The target is a putative pre-16S rRNA nuclease from Arenimonas.

Target sequence: MAWQQAGVLTVLAFDVGARRTGVAVGNSLSGTARPVGILDVHEAGPDWPALDAWMRDWMPDGLVVGNPLTQDGDNQPARDKAIRFARALQQRYGKPISFMDERNSSIEAAQRFAESRARGEAKRHQADQLDAWAAVIILERWFQQPHNRTELDAIA

Starting minibinder: QILSPEEYEKEKLKRKLEILAKLFKKLAEEGKLTKEERELFKLGRFFLDEDISLEFLEDLLRRFEKALRKRKKRKKKR

Predicted complex (target, then binder):
């Protein structure tokens, strides 16, 4: 599965969590991303109708999934979950899937969320938005650091 | 609410962009957009919700209008 070679990329990014997945959208022309929302993940799987609606709304050229590594790189269950999610995305949508290292992204996301609250831009019920801000960080790193991208098709 | 003249002009143009983006979205869902029209939809949809300059917004709208003129010409050749 190959990424579009010409034109501007629109990309959705995902920060896979235990029960919820943060979603962000970004654009290669600006190199910026913003939160879209939280994708609920039930025992039966993700909320596909909600994600289908976002896929139609944004028409992304490809998708980015955070690669959840610890500082020691020892986080196999979270990595396996992220890989399973990415393969489900590939199967359903047929879009190229890339991974981006998310080490320290939660720290940066928490920092940006706290700054947003201090300025009055974040609402009281936006604690759930932290995961969406983590997805923003992941996607902005993906734009900025092309050498640190890993394609799903390259993973055994 | 009282908008500055620039803010008022931006709001008018954003409403036009929103209408055009919705039209192109419907066409995309029906499989009727060309590759170039899909690129334009992606730009319009993303930047509709951004704080962009009036100049950039005018350029986006000009591109949509050009695409519509091309589309009308294709329909007439049928």
């Amino acid at each position: 599965m190959a990424w579009q070679q010409a034109g501007v990329l629109t990309v959705l990014a995902f920060d896979v969590g235990a029960r919820r997945t943060g979603v962000a959208v970004g654009n290669s022309l600006s190199g910026t991303a913003r939160p879209v929302g939280i994708l609920d993940v039930h025992e039966a799987g993700p909320d596909w109708p909600a994600l289908d609606a976002w896929m139609r709304d944004w028409m992304p050229d490809g998708l980015v999934v955070g690669n959840p590594l610890t500082q020691d790189g020892d986080n196999q269950p979270a990595r396996d979950k992220a890989i399973r999610f990415a393969r489900a995305l590939q199967q359903r949508y047929g879009k190229p899937i890339s991974f981006m290292d998310e080490r320290n992204s939660s720290i940066e996301a928490a920092q940006r969320f706290a700054e947003s609250r201090a300025r009055g831009e974040a609402k009281r019920h936006q604690a759930d938005q932290l995961d969406a801000w983590a997805a923003v960080i992941i996607l902005e790193r993906w734009f900025q650091q092309p050498h640190n991208r890993t394609e799903l098709d390259a993973i055994a | 609410q009282i908008l500055s003249p620039e803010e008022y002009e931006k709001e008018k143009l954003k409403r036009k962009l929103e209408i055009l983006a919705k039209l192109f979205k419907k066409l995309a869902e029906e499989g009727k957009l060309t590759k170039e029209e899909r690129e334009l939809f992606k730009l319009g949809r993303f930047f509709l919700d951004e704080d962009i300059s009036l100049e950039f917004l005018e350029d986006l709208l000009r591109r949509f209008e050009k695409a519509l003129r091309k589309r009308k010409k294709r329909k007439k050749k049928r």

All structures and binding effects here are computed estimates, not measurements.

## Step 1: R45L

Swap in R45L and the binder is predicted to end up weaker. Its R45, on helix 2, forms a salt bridge with target D57 and lies against W58. With leucine, the binder cannot be placed reliably. The bridge presumably outweighs any repulsion from target R34 nearby.

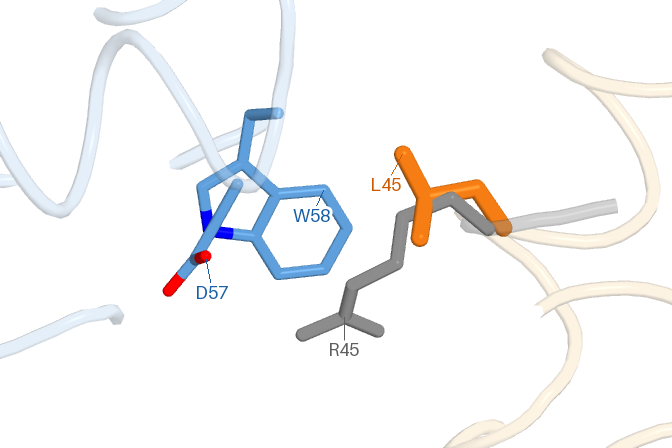
R45L beside target D57 and W58, with the old side chain gray, the new one orange and target residues blue. Only one of the repeated predictions is pictured each time, with dashes for its possible hydrogen bonds; the discussion ignores those that don't recur across predictions.

## Step 2: I19P, A28H, E29K

Together, I19P, A28H and E29K are predicted to enhance affinity greatly, and this becomes the current lead. On helix 1, H28 keeps alanine's contact with target M59 and adds a hydrogen bond to the R56 backbone. Neither P19 nor K29 touches the target consistently. Elsewhere, binder K42 shifts its backbone hydrogen bond from target V8 to M59 and binder F46 gains W58, while the K25 bridge to target D57 and the E39 bond to target Q4 disappear. Histidine plausibly helps, but its share is not isolated.

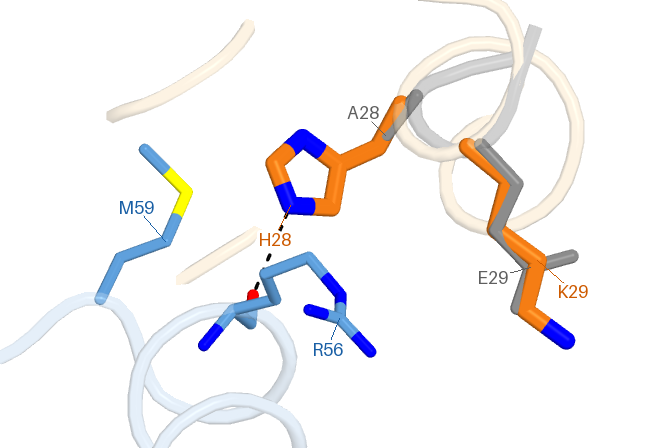
A28H and E29K near target R56 and M59, with the two binders superposed.

## Step 3: H28L, L43Q

The complex bearing H28L and L43Q is likely much looser than the current lead's, and its geometry is uncertain. Leucine cannot make histidine's bond to the target R56 backbone, while glutamine puts a polar group where helix 2 grazes target V8. Either could be costly.

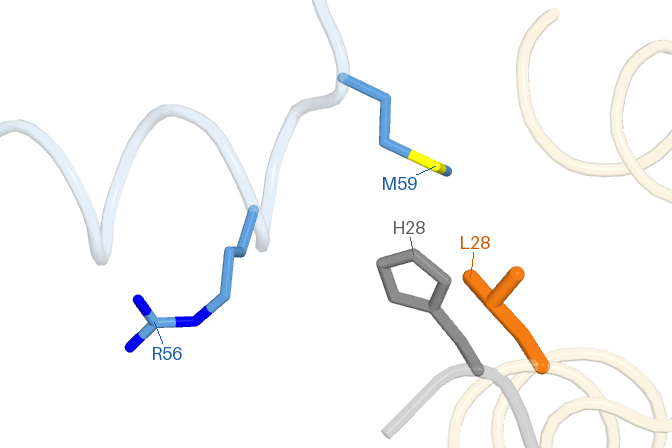
H28L beside target R56 and M59.

## Step 4: E18R

Introducing E18R raises predicted affinity, and the replacement is carried forward. Neither side chain at this helix 1 position makes a lasting contact with the target, so the contacts do not explain the gain.

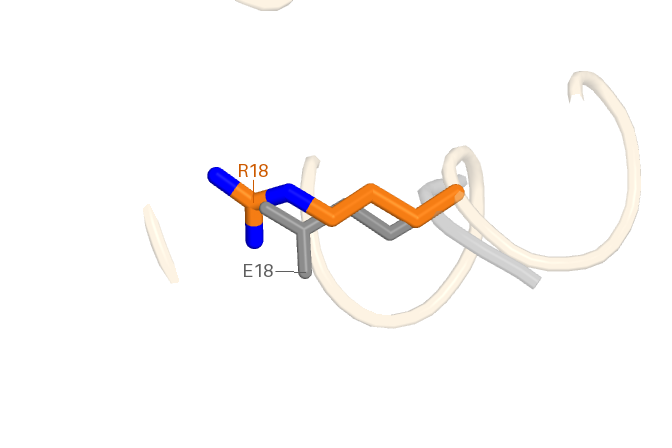
E18R, with no target residue close enough to draw.

## Step 5: K42E, F46L, D49N

Swap in K42E, F46L and D49N and the modelled binder is far weaker, with no dependable placement. All three sit on helix 2. Glutamate puts a negative charge where lysine paired with target D61. Leucine shrinks a side chain that covers target V25, G26, N27, R34 and W58. D49 only brushes target R34, so I suspect the first two more.

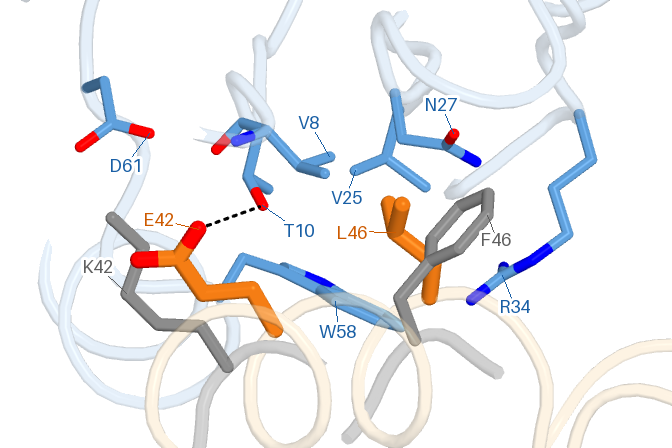
F46L and K42E among target V25, N27, R34, W58 and D61.

## Step 6: F46K, E50L

The F46K, E50L variant is predicted to reduce affinity sharply, and no clear binding mode emerges. Lysine brings a charge into the ring's snug site beside target R34, while leucine removes the salt bridge from binder loop residue E50 to that same arginine. Both probably make R34 a less welcoming neighbor.

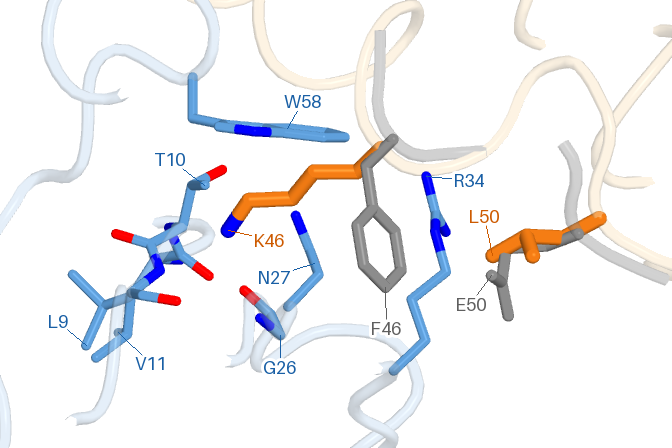
F46K and E50L near target N27, R34 and W58, with the two binders superposed.

## Step 7: R45L, A67V

With R45L and A67V, the complex is likely far looser than the current lead's. L45 still rests against target W58 but loses both the packing and the salt bridge with D57. Position 67, on helix 3, stays off the interface. Given step 1, the missing arginine is the likelier cause.

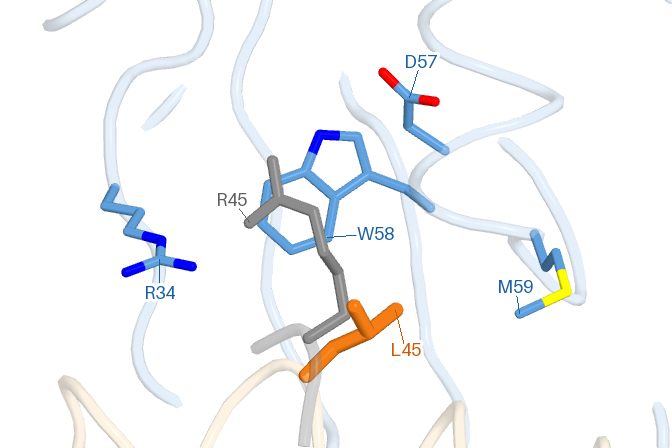
R45L with target R34, D57, W58 and M59.

## Step 8: L20I, F46V, E50M

Introducing L20I, F46V and E50M lowers predicted affinity steeply and leaves the docking unresolved. Binder L20, on helix 1, has no regular target partner. Valine is probably too short to fill the phenylalanine's site, and its branching suits a helix poorly. Methionine cannot replace glutamate's charge pairing with target R34.

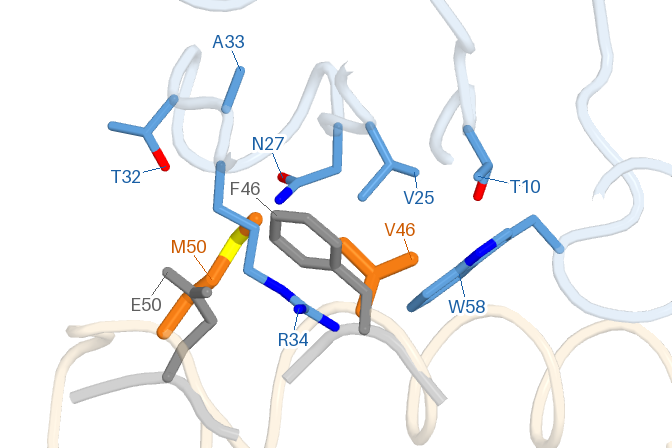
F46V and E50M near target V25, N27, T32, R34 and W58.

## Step 9: E39Q, R45L

Swap in E39Q and R45L and the binder is expected to be much weaker, without a trustworthy pose. Glutamine should relieve the repulsion between helix 2's E39 and target D61, but any such benefit apparently cannot offset losing the arginine's bridge to target D57.

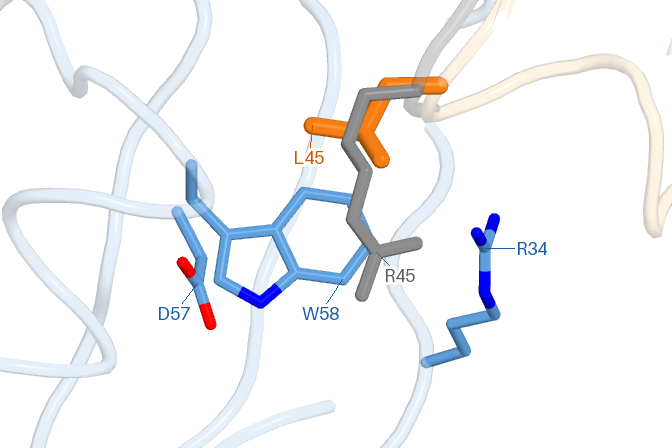
R45L near target R34, D57 and W58.

## Step 10: K25R, R38V, R45M

The combination K25R, R38V and R45M is strongly affinity-reducing in the prediction. On helix 1, R25 turns a glancing contact with target D57 into a salt bridge. On helix 2, V38 keeps the contact with target M59. M45 retains target W58 and gains a backbone hydrogen bond to R34, but loses D57. A bridge from position 25 seems no substitute for one from 45, though V38 may also cost something.

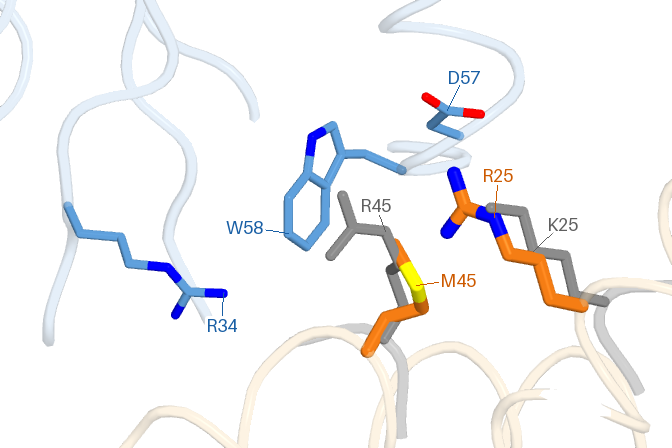
R45M and K25R with target R34, D57 and W58.

## Step 11: K25P, K42Y, F46L

The complex carrying K25P, K42Y and F46L is likely much looser than the current lead's, with the binder's position in doubt. Proline may disrupt helix 1, tyrosine cannot supply lysine's salt bridge to target D61, and leucine offers less surface to the patch around target N27 and W58. Their effects cannot be separated.

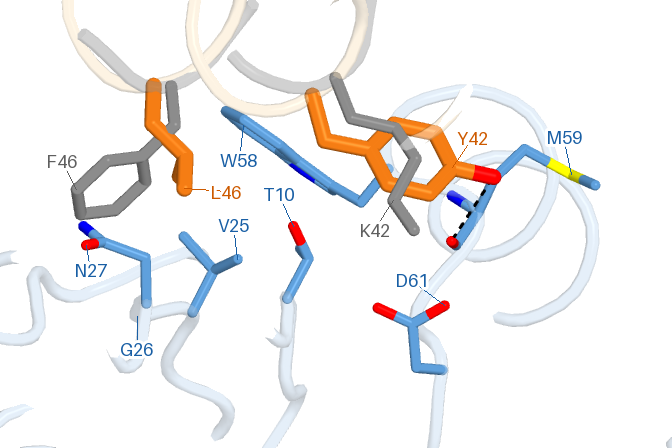
F46L and K42Y beside target N27, W58, M59 and D61.

## Step 12: K25D, R38Y, L43I

Introducing K25D, R38Y and L43I greatly lowers computed affinity, and no convincing arrangement remains. Aspartate puts a like charge near target D57, tyrosine sets a rigid ring where arginine lay against target M59, and isoleucine reshapes a light contact with target V8 and N27. Any of these might contribute.

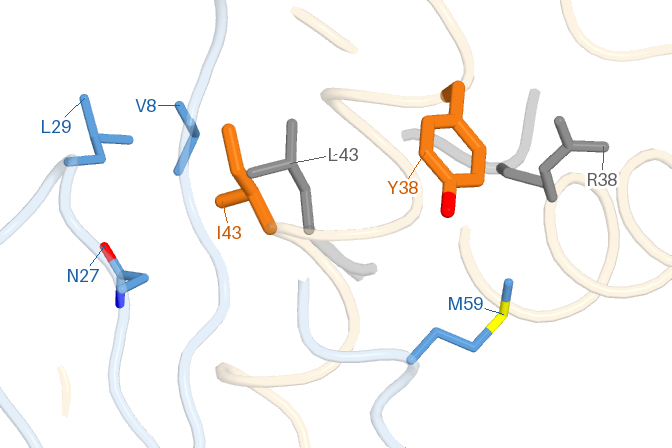
L43I and R38Y near target V8, N27, L29 and M59.

## Step 13: F46M

Swap in F46M and predicted binding stays about level, so the current lead stands. Methionine keeps target G26, N27, W58 and the backbone hydrogen bond to R34, trading packing on V25 and R34 for T10. Binder F47 meanwhile gains target V8 and loses S30. A ring thus appears optional at 46 if a long, flexible, nonpolar chain fills the space.

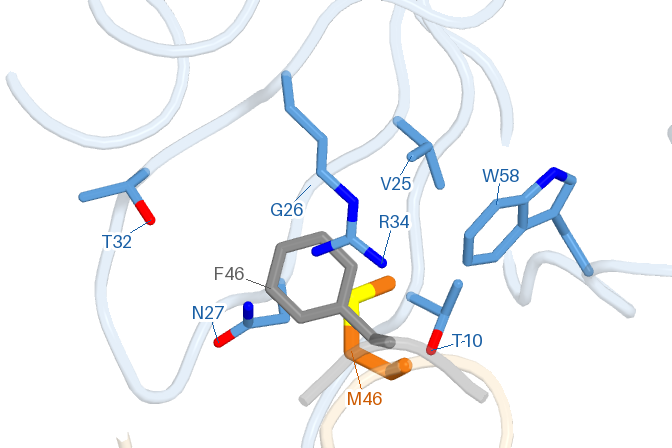
F46M among target T10, V25, G26, N27, R34 and W58.

## Step 14: K42T, F56Y

The K42T, F56Y variant is predicted to cut affinity heavily, and its placement is unreliable. Threonine is uncharged and probably too short to reproduce lysine's contacts with target M59 and D61. On helix 3, tyrosine adds a hydroxyl to a nonpolar contact with target L29, which may also matter.

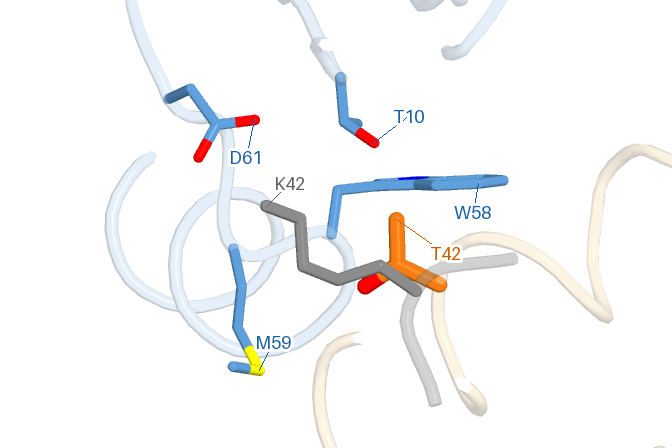
K42T near target T10, W58, M59 and D61.

## Step 15: F41Y, F46Y

With F41Y and F46Y the complex is likely tighter, and this becomes the current lead. Both helix 2 rings keep their packing. Y41, still against target M59, now also lies on D57 and hydrogen bonds to its side chain and backbone. Y46 adds the equivalent bonds to target T32. Each hydroxyl finds polar partners, which plausibly explains the gain, though neither is tested alone.

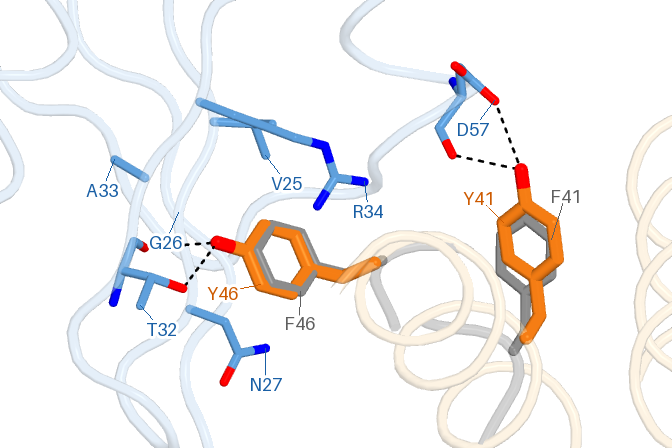
F46Y and F41Y with target V25, N27, T32, R34 and D57.

## Step 16: K42R, R45G

Introducing K42R and R45G lowers predicted affinity drastically and leaves the pose undetermined. Arginine keeps the charge at 42 but may not fit against target M59 and D61 as lysine does. Glycine removes the side chain serving target D57 and W58 and may loosen helix 2, making it my stronger suspect.

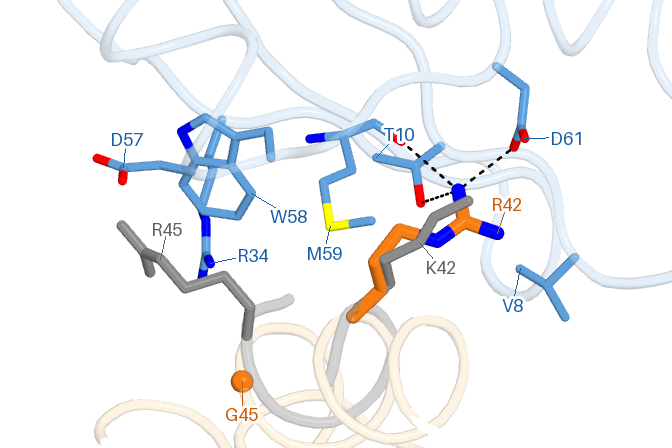
K42R and R45G near target D57, W58, M59 and D61.

## Step 17: F47D, D49N

Swap in F47D and D49N and the modelled binder is far weaker, with no credible docking. Helix 2's F47 covers target N27, L29 and S30, a loop edge that a short, charged aspartate would presumably cover poorly. D49 is marginal to target R34, although its replacement is never tested alone.

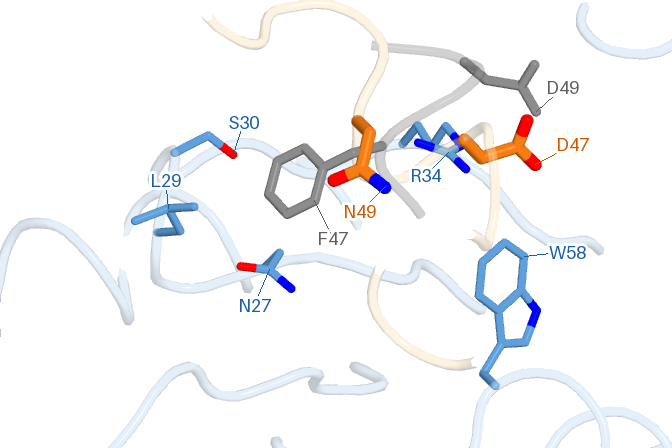
F47D and D49N near target N27, L29, S30 and R34, with the two binders superposed.

## Step 18: F47Y

F47Y is predicted to be roughly affinity-neutral and is not carried forward. Tyrosine preserves the packing and adds hydrogen bonds to target N27 and S30, including the S30 backbone. Perhaps these merely replace bonds to water.

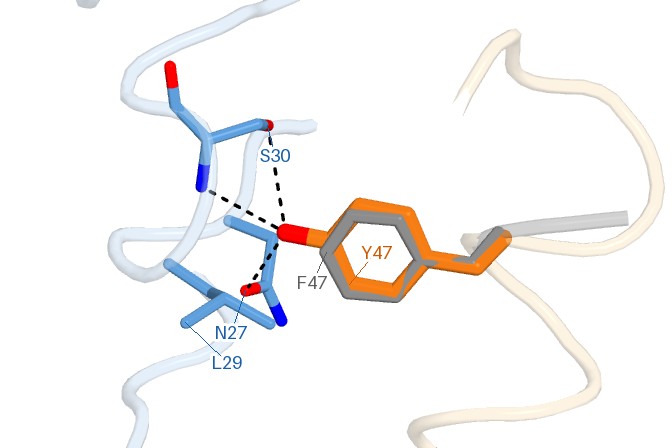
F47Y against target N27, L29 and S30.

## What the target wants

The best design overall comes from step 15 and carries E18R, I19P, A28H, E29K, F41Y and F46Y. It is predicted to bind far better than the start, with a confidently modelled interface.

Final sequence: QILSPEEYEKEKLKRKLRPLAKLFKKLHKEGKLTKEERELYKLGRYFLDEDISLEFLEDLLRRFEKALRKRKKRKKKR

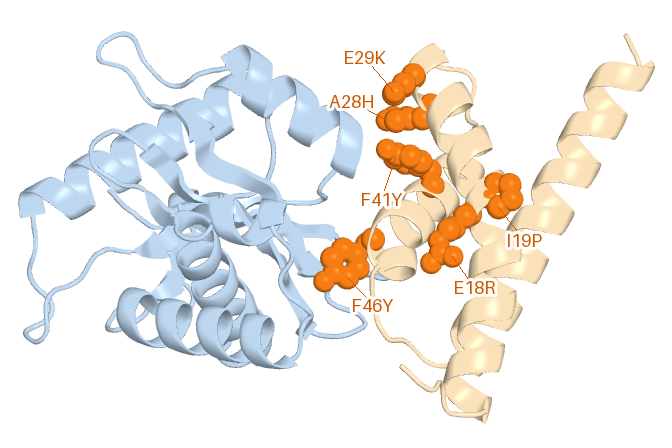
The final complex, with the target pale blue, the binder pale orange and side chains that differ from the start as orange spheres.

The predictions favor an interface carried by binder helix 2. Position 46 wants a large, uncharged side chain over target V25 to N27, R34 and W58: phenylalanine or methionine serves, and tyrosine also reaches T32. At 47, either phenylalanine or tyrosine suits the target's L29 loop, which binder F56 also touches. Around target R56 to M59, the favored design uses H28 and Y41 to combine packing with hydrogen bonds, with R38 resting on M59.

The favored charge pairs are binder R45 with target D57, binder K42 with target D61, and binder E50 with target R34. Only R45 is tested alone, so the other two are less certain. R18 is also favored, without a contact to explain it.

The predictions argue against uncharged residues at 45 and, from combined replacements, against smaller branched or charged residues at 46, aspartate at 47, and giving up K42 or E50. Extra hydrogen bonds alone do not guarantee a predicted gain.